Target, a bacterial tetratricopeptide repeat protein: MPPLQDRYDDAMFDFSTGDYDSVIAKLKAILAEDANHFDAQLSLGMAFYRKGDYATAIVEGHKAEKLRPDEQLVHTNLSLFYLKAGDKATAEHHGLKARIASWKTAGSAPGATAADSELEMAKPVPPRTKPPEKFPDMPWKKKPPVGGASSQ

Starting nanobody, numbered sequentially along the chain: QVQLQESGGGLVQAGGSLRLSCAASGGTFKILLEAWFRQAPGKAREFAAGIIVPIGASDYEDSVKGRFTISRDNAKNTMYLQMNSLKPEDTAVYYCAALVKIIDEDGDTTTRDDYWGKGTQVTVSS

Backbone model:
């Protein structure tokens, strides 16, 4: 049996060709073996969304939320699902949660970025808000080890 | 133009408390999100606390949970950060940030944009 990675990649290829029934079948099989496979759960919601089944997309999107409640992609997807389902208020709240999640990630150390190194079909959330370009170097003296004081 | 102004920073002993304020002004707008970011010497700026204004929901970076409390006085359009049990590693410049919905003279056209304050220094001595 192929590794879960290869089977997930196969599902994402079917996503790219619009074969959403095949995507759903493959992702459900992955989740039957690993119910905590975040990427498969996230992409399953998006597959139902692409088929126009927004009610099921919402249900599956909330399962992804239970796996990673603070993940930006979860809230971006739920916002889109609720918007298409006609619930603008809930869509807006998830959009704001996605923005806060984006802000939390922007301040994270490099090694603490989003969980999966695997590429997901449900590609990235909207771009994060940039910090101001005009932050001057602070006049405060940093007192780390000598090398840290000359940080770049 | 929307302007954010921080205040309440200063020098405090470890274990002490400070309360930061961020007042928003400058035109007709509606704040959707507000947050505090901080930048310690030699480090990247990081999220500390945030609030989703329409629903009042707050969120915190793990290292400040239980010690920091974000709140808002909607009538004054002012956000607060109550910082308790301060540690030397909380030393940073603290910035407020807001995602704002701009309302034009017709009341319909909205622009969503981010605004930042100039920062306020918090120094926690051991």
């Amino acid at each position: 049996m192929p590794p879960l990675q290869d089977r997930y990649d196969d599902a994402m290829f079917d996503f790219s060709t619009g074969d959403y029934d095949s995507v759903i079948a493959k992702l459900k099989a992955i989740l039957a073996e690993d119910a905590n496979h975040f990427d498969a759960q996230l992409s399953l919601g998006m597959a139902f969304y692409r088929k126009g089944d927004y009610a099921t997309a919402i249900v599956e999107g909330h399962k992804a939320e239970k796996l990673r409640p603070d993940e930006q992609l979860v809230h971006t997807n739920l916002s889109l699902f609720y918007l298409k389902a006609g619930d603008k208020a809930t869509a807006e709240h998830h959009g704001l949660k996605a923005r806060i999640a984006s802000w939390k990630t922007a301040g994270s150390a490099p090694g603490a970025t989003a969980a999966d190194s695997e590429l997901e079909m449900a590609k990235p959330v909207p771009p994060r808000t940039k910090p101001p370009e005009k932050f001057p170097d602070m006049p405060w003296k940093k007192k780390p080890p000598v090398g840290g004081a000359s940080s770049q | 133009q929307v302007q954010l102004q921080e205040s309440g920073g200063g020098l405090v002993q470890a274990g002490g408390s400070l309360r930061l304020s961020c007042a928003a002004s400058g035109g007709t707008f509606k704040i959707l999100l507000e947050a505090w970011f901080r930048q310690a010497p030699g480090k990247a700026r990081e999220f500390a606390a945030g609030i989703i204004v329409p629903i009042g929901a707050s969120d915190y970076e793990d290292s400040v949970k239980g010690r920091f409390t974000i709140s808002r006085d909607n009538a004054k359009n002012t956000m607060y950060l109550q910082m308790n049990s301060l540690k030397p590693e909380d030393t940073a410049v603290y910035y407020c940030a807001a995602l704002v919905k701009i309302i034009d003279e017709d009341g319909d056209t909205t622009t969503r944009d981010d605004y930042w304050g100039k920062g306020t220094q918090v120094t926690v001595s051991s």

All structures and outcomes here are computed predictions, and none has been confirmed by experiment.

Step 1 makes Leu32Arg + Leu33Gly + Asp59Asn in the binder. In CDR1, Leu32 rests on target Leu96, and Leu33 lies against target Leu96, Arg99, Ile100 and Trp103. Asp59, in CDR2, forms a salt bridge with target Lys104 near the like charge of target Asp70. The variant is predicted to bind worse than the starting design, which remains the current lead. It cannot be placed reliably on the target, plausibly because two hydrophobic side chains and a charge pair go at once.

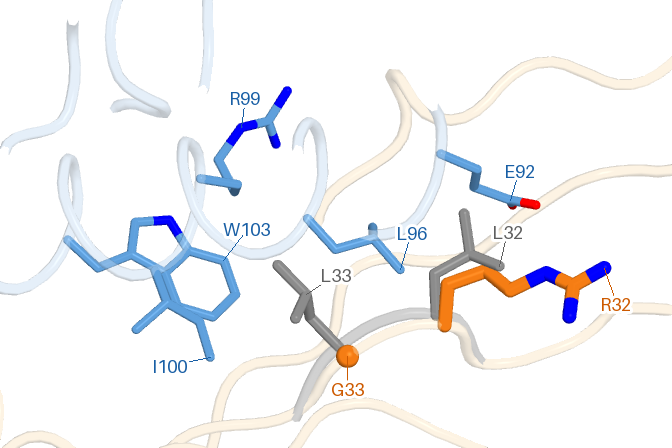
Leu33Gly and Leu32Arg near target Leu96, Arg99, Ile100 and Trp103, with old side chains gray, new ones orange and target residues blue. These views use one predicted model apiece and draw its polar contacts as dashes; the text follows the consensus of the predictions, so the two can differ.

Step 2 tries Leu32Ile + Ala35Ser + Gly50Arg. Leu32 touches target Leu96, Ala35 in CDR1 meets target Trp103, and Gly50 in CDR2 just grazes target Ile100. The calculation disfavors the set and finds no dependable binding mode. Arginine may be too bulky and charged for position 50, though the edits are not separated.

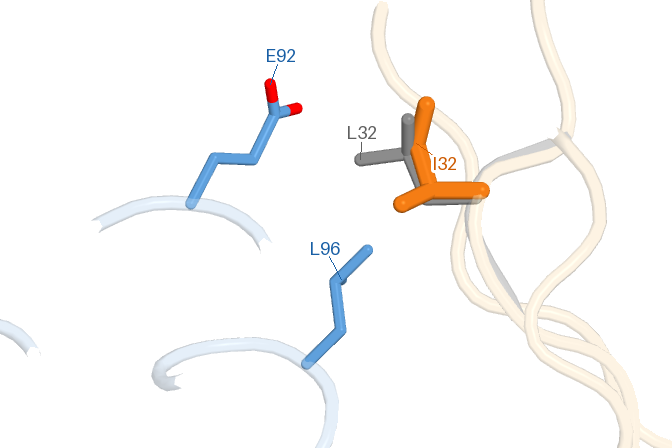
Leu32Ile beside target Glu92 and Leu96.

Step 3 is Asp106Ser, at a CDR3 position with no persistent target contact. Predicted affinity is essentially unchanged, and the edit is not kept. The binder shifts, but serine finds no partner either, which probably explains the indifference.

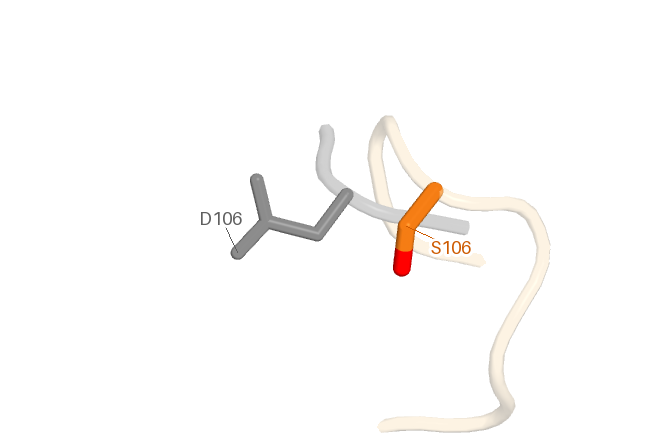
Asp106Ser, with no target residue close enough to draw.

Step 4, Leu32Glu + Leu33Gly + Asp59Ser, again replaces both leucines on target Leu96 and the aspartate paired with target Lys104. It scores below the current lead and has no well-defined pose. Either charge at position 32 now gives the same result, suggesting that the lost contacts matter more than the sign of the charge.

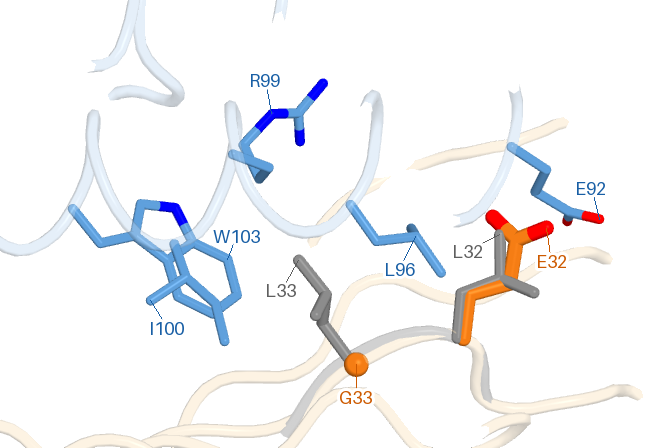
Leu33Gly and Leu32Glu with target Leu96, Arg99, Ile100 and Trp103.

Step 5 combines Pro54Leu + Ile55Ser + Arg112Ser. In CDR2, Pro54 touches target Leu96 and Ile55 touches target His93, while Arg112 in CDR3 forms a salt bridge with target Glu92. The variant scores about level with the current lead and is set aside. None of the new residues keeps a regular contact, and in the shifted pose framework Phe47 leaves target Ile100. The contacts do not explain why these losses cost so little.

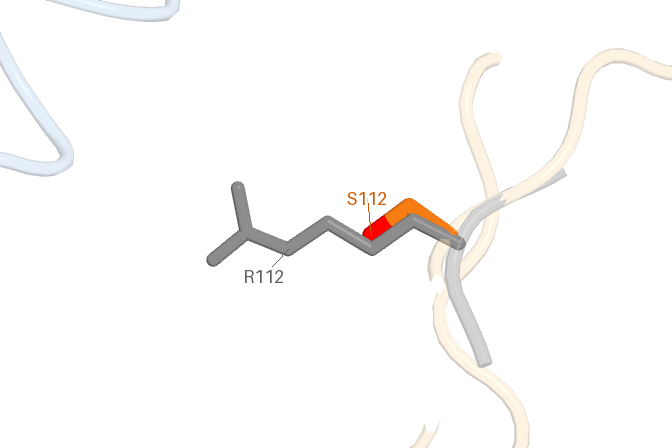
Arg112Ser, with no target residue within drawing range.

Step 6 introduces Ile52Trp + Asp59Ile + Leu99Arg. Ile52 in CDR2 sits among target Leu96, Lys97 and Ile100, Asp59 pairs with target Lys104, and Leu99 in CDR3 leans on target Arg99 and Trp103. The combination is computed to be unfavorable, and its placement is uncertain. Tryptophan may crowd the helix, and removing an acid while adding an arginine probably suits this positively charged stretch poorly.

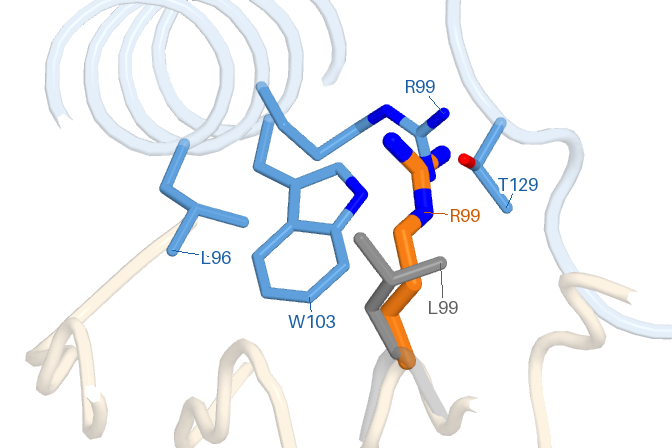
Binder Leu99Arg near target Leu96, Arg99 and Trp103.

Step 7 is Ile52Leu + Leu99Ser + Asp114Asn. It changes the same two hydrophobic residues on the target helix, along with CDR3 Asp114, the salt-bridge partner of target Arg99. Predicted affinity decreases, and no clear pose emerges. Serine offers little surface for packing and asparagine has no charge, so the hold around target Arg99 may suffer twice.

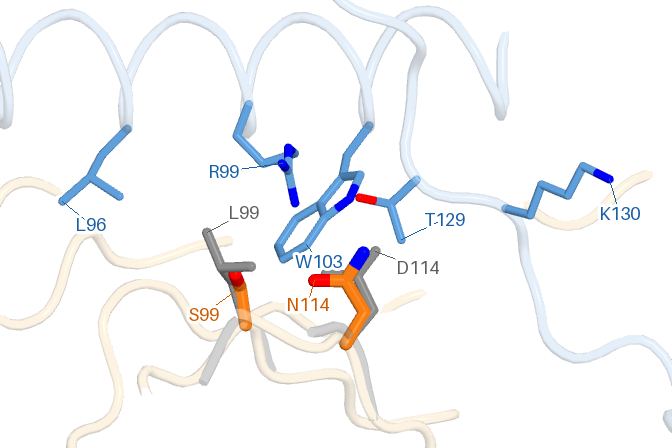
Asp114Asn and Leu99Ser with target Leu96, Arg99 and Trp103.

Step 8 makes Leu32Phe alone, at the contact with target Leu96. The variant is predicted to bind worse. With no trustworthy pose, its contacts are unknown, but phenylalanine is also hydrophobic, so size or shape seems to matter here.

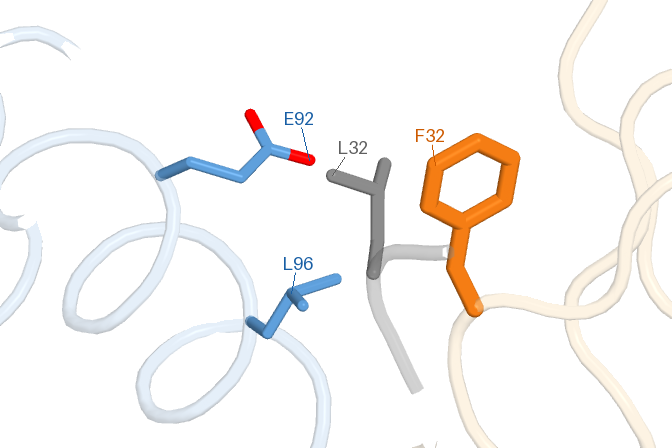
Leu32Phe beside target Glu92 and Leu96.

Step 9, Leu99Gln, replaces only the leucine lying on target Arg99 and Trp103. It is disfavored by the calculation, which leaves the binder's position unresolved. A polar amide is probably a poor substitute for hydrocarbon next to the tryptophan ring.

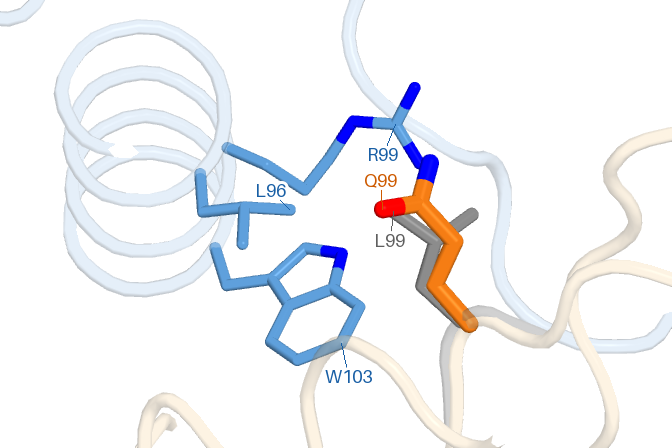
Binder Leu99Gln with target Leu96, Arg99 and Trp103.

Step 10 is Asp113Arg, a charge reversal at a CDR3 residue that makes no lasting contact with the target. Predicted affinity increases, and the variant becomes the current lead. Arg113 has no regular partner either, but the pose shifts and framework Phe37 reaches target Gly107. The effect may be indirect, through loop shape or overall charge.

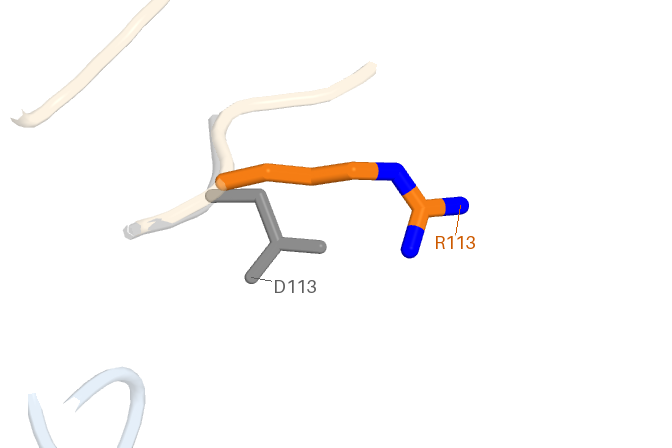
Asp113Arg, with no target residue near enough to show.

Step 11 adds Ile55Phe + Leu99Tyr + Arg112Asp. In the current lead, Ile55 touches target His93, Leu99 touches target Arg99, and Arg112 pairs with target Glu92. The set is computed to be unfavorable and is dropped. Phe55 stays on target His93, and Tyr99 spreads over target Leu96, Arg99 and Trp103, but the salt bridge at 112 disappears, as does the Phe37 contact with target Gly107. Since serine at 112 is tolerated in step 5, repulsion between Asp112 and target Glu92 is a likelier cause than the missing bridge alone.

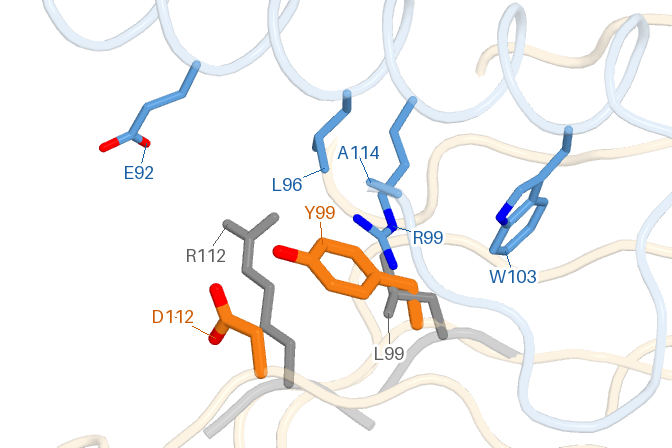
Leu99Tyr and Arg112Asp with target Glu92, Leu96, Arg99 and Trp103.

Step 12 tries Ile55Phe + Ala57Thr + Leu99Tyr, editing the same residues on target His93 and Arg99, plus Ala57 in CDR2, which has no consistent contact. It scores above the current lead and replaces it. Phe55 lies against target His93, Thr57 hydrogen-bonds to that histidine, and Tyr99 again covers target Leu96, Arg99 and Trp103. As the binder moves, Ile52 also reaches target His93, while Phe37, Pro54 and Asp114 lose touch with target Gly107, Leu96 and Pro110, respectively. The contrast with step 11 could come from the new hydrogen bond, from keeping Arg112, or both.

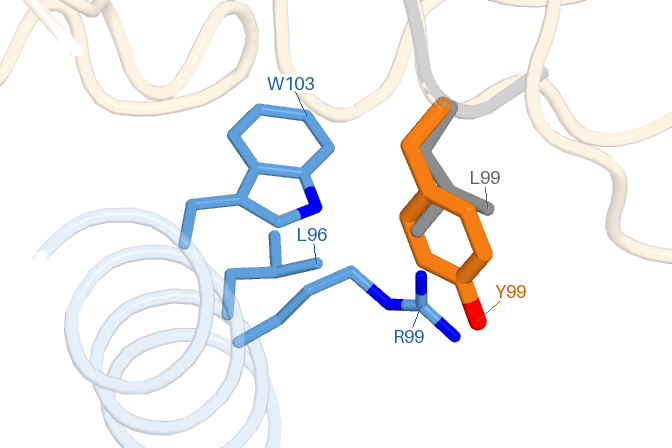
Binder Leu99Tyr with target Leu96, Arg99 and Trp103.

Step 13 makes Gly50Leu + Tyr99Leu + Arg113His. Gly50 only brushes target Ile100, Tyr99 spans target Leu96, Arg99 and Trp103, and Arg113 has no stable partner. The variant is predicted to bind far worse and cannot be positioned with confidence. It undoes two changes carried in the current lead and adds bulk where there may be no room, and any of these could contribute.

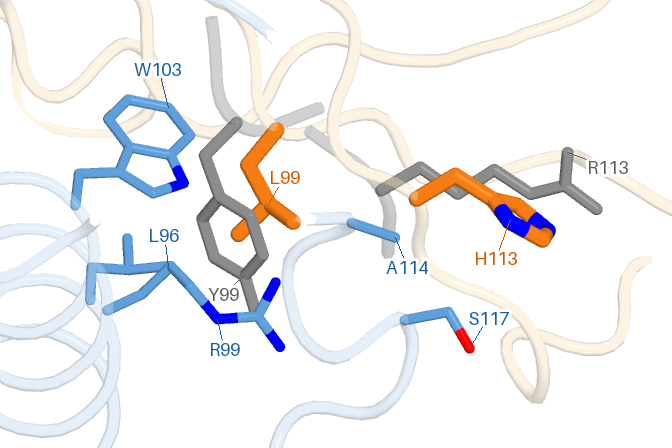
Tyr99Leu and Arg113His with target Leu96, Arg99 and Trp103.

Step 14 is Gly50Ile alone, at the edge of target Ile100. It scores below the current lead. Ile50 packs against target Ile100 and Trp103, and in the shifted pose binder Arg45, Pro54 and Ala97 meet target Gly107, Leu96 and Trp103, respectively. However, Phe47 loses target Ile100 and Trp103, and Ile52 loses target Lys97. The added side chain seems to displace better packing than it supplies, which fits the results with arginine and leucine here.

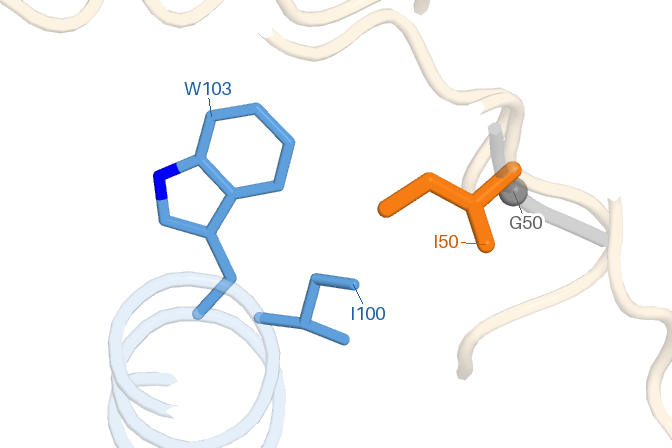
Gly50Ile beside target Ile100 and Trp103.

Step 15 combines Thr28Asn + Leu33Ile + Asp114Glu. Thr28 in CDR1 has no sustained contact, Leu33 lies against target Leu96, Arg99, Ile100 and Trp103, and Asp114 pairs with target Arg99. The calculation favors the variant, making it the current lead. The pose shifts, with Asn28 still unengaged and Ile33 keeping the leucine's partners. Glu114 retains the salt bridge and also packs against and hydrogen-bonds to target Trp103. Its longer reach is a plausible reason, though no variant isolates it.

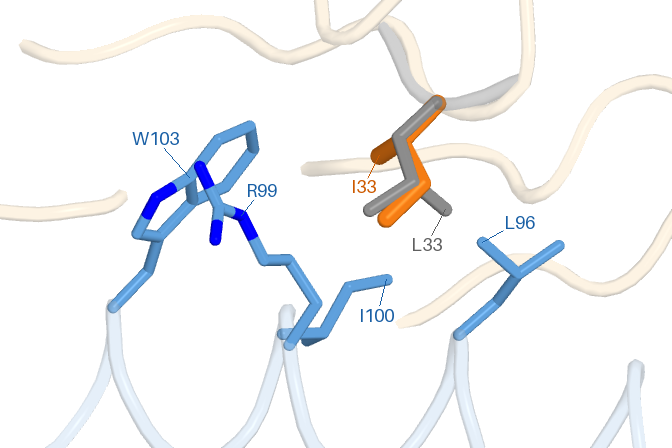
Leu33Ile with target Leu96, Arg99, Ile100 and Trp103.

The best design overall carries Thr28Asn + Leu33Ile + Ile55Phe + Ala57Thr + Leu99Tyr + Asp113Arg + Asp114Glu. It is predicted to bind far better than the start, with moderate confidence in the modelled interface.

Final sequence: QVQLQESGGGLVQAGGSLRLSCAASGGNFKILIEAWFRQAPGKAREFAAGIIVPFGTSDYEDSVKGRFTISRDNAKNTMYLQMNSLKPEDTAVYYCAAYVKIIDEDGDTTTRREYWGKGTQVTVSS

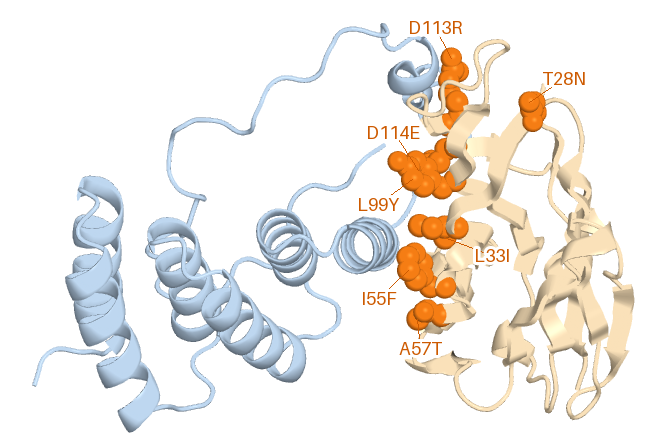
The final complex, with the target pale blue, the binder pale orange and side chains that differ from the start as orange spheres.

The predictions favor a binder that covers the target's helical face at Leu96, Ile100 and Trp103 with nonpolar side chains. Binder Leu32, Ile33 and Ile52 supply aliphatic packing, small Ala35 sits against the tryptophan, and Phe37, Phe47 and Tyr99 add aromatic surface. Around this core, the favored design pairs acids with the target's basic residues, Asp59 with target Lys104 and Glu114 with target Arg99, and meets target His93 with a ring at 55 and a hydroxyl at 57. Most of these preferences rest on grouped edits or modelled contacts. Arginine at 113 is favored on its own, despite lacking a direct partner.

The clearest things to avoid are bulk in place of binder Gly50, phenylalanine at 32 and glutamine at 99. Combinations with glycine at 33, a charge at 32, serine or arginine at 99, aspartate at 112, or no acid at 59 or 114 are also disfavored by the calculation.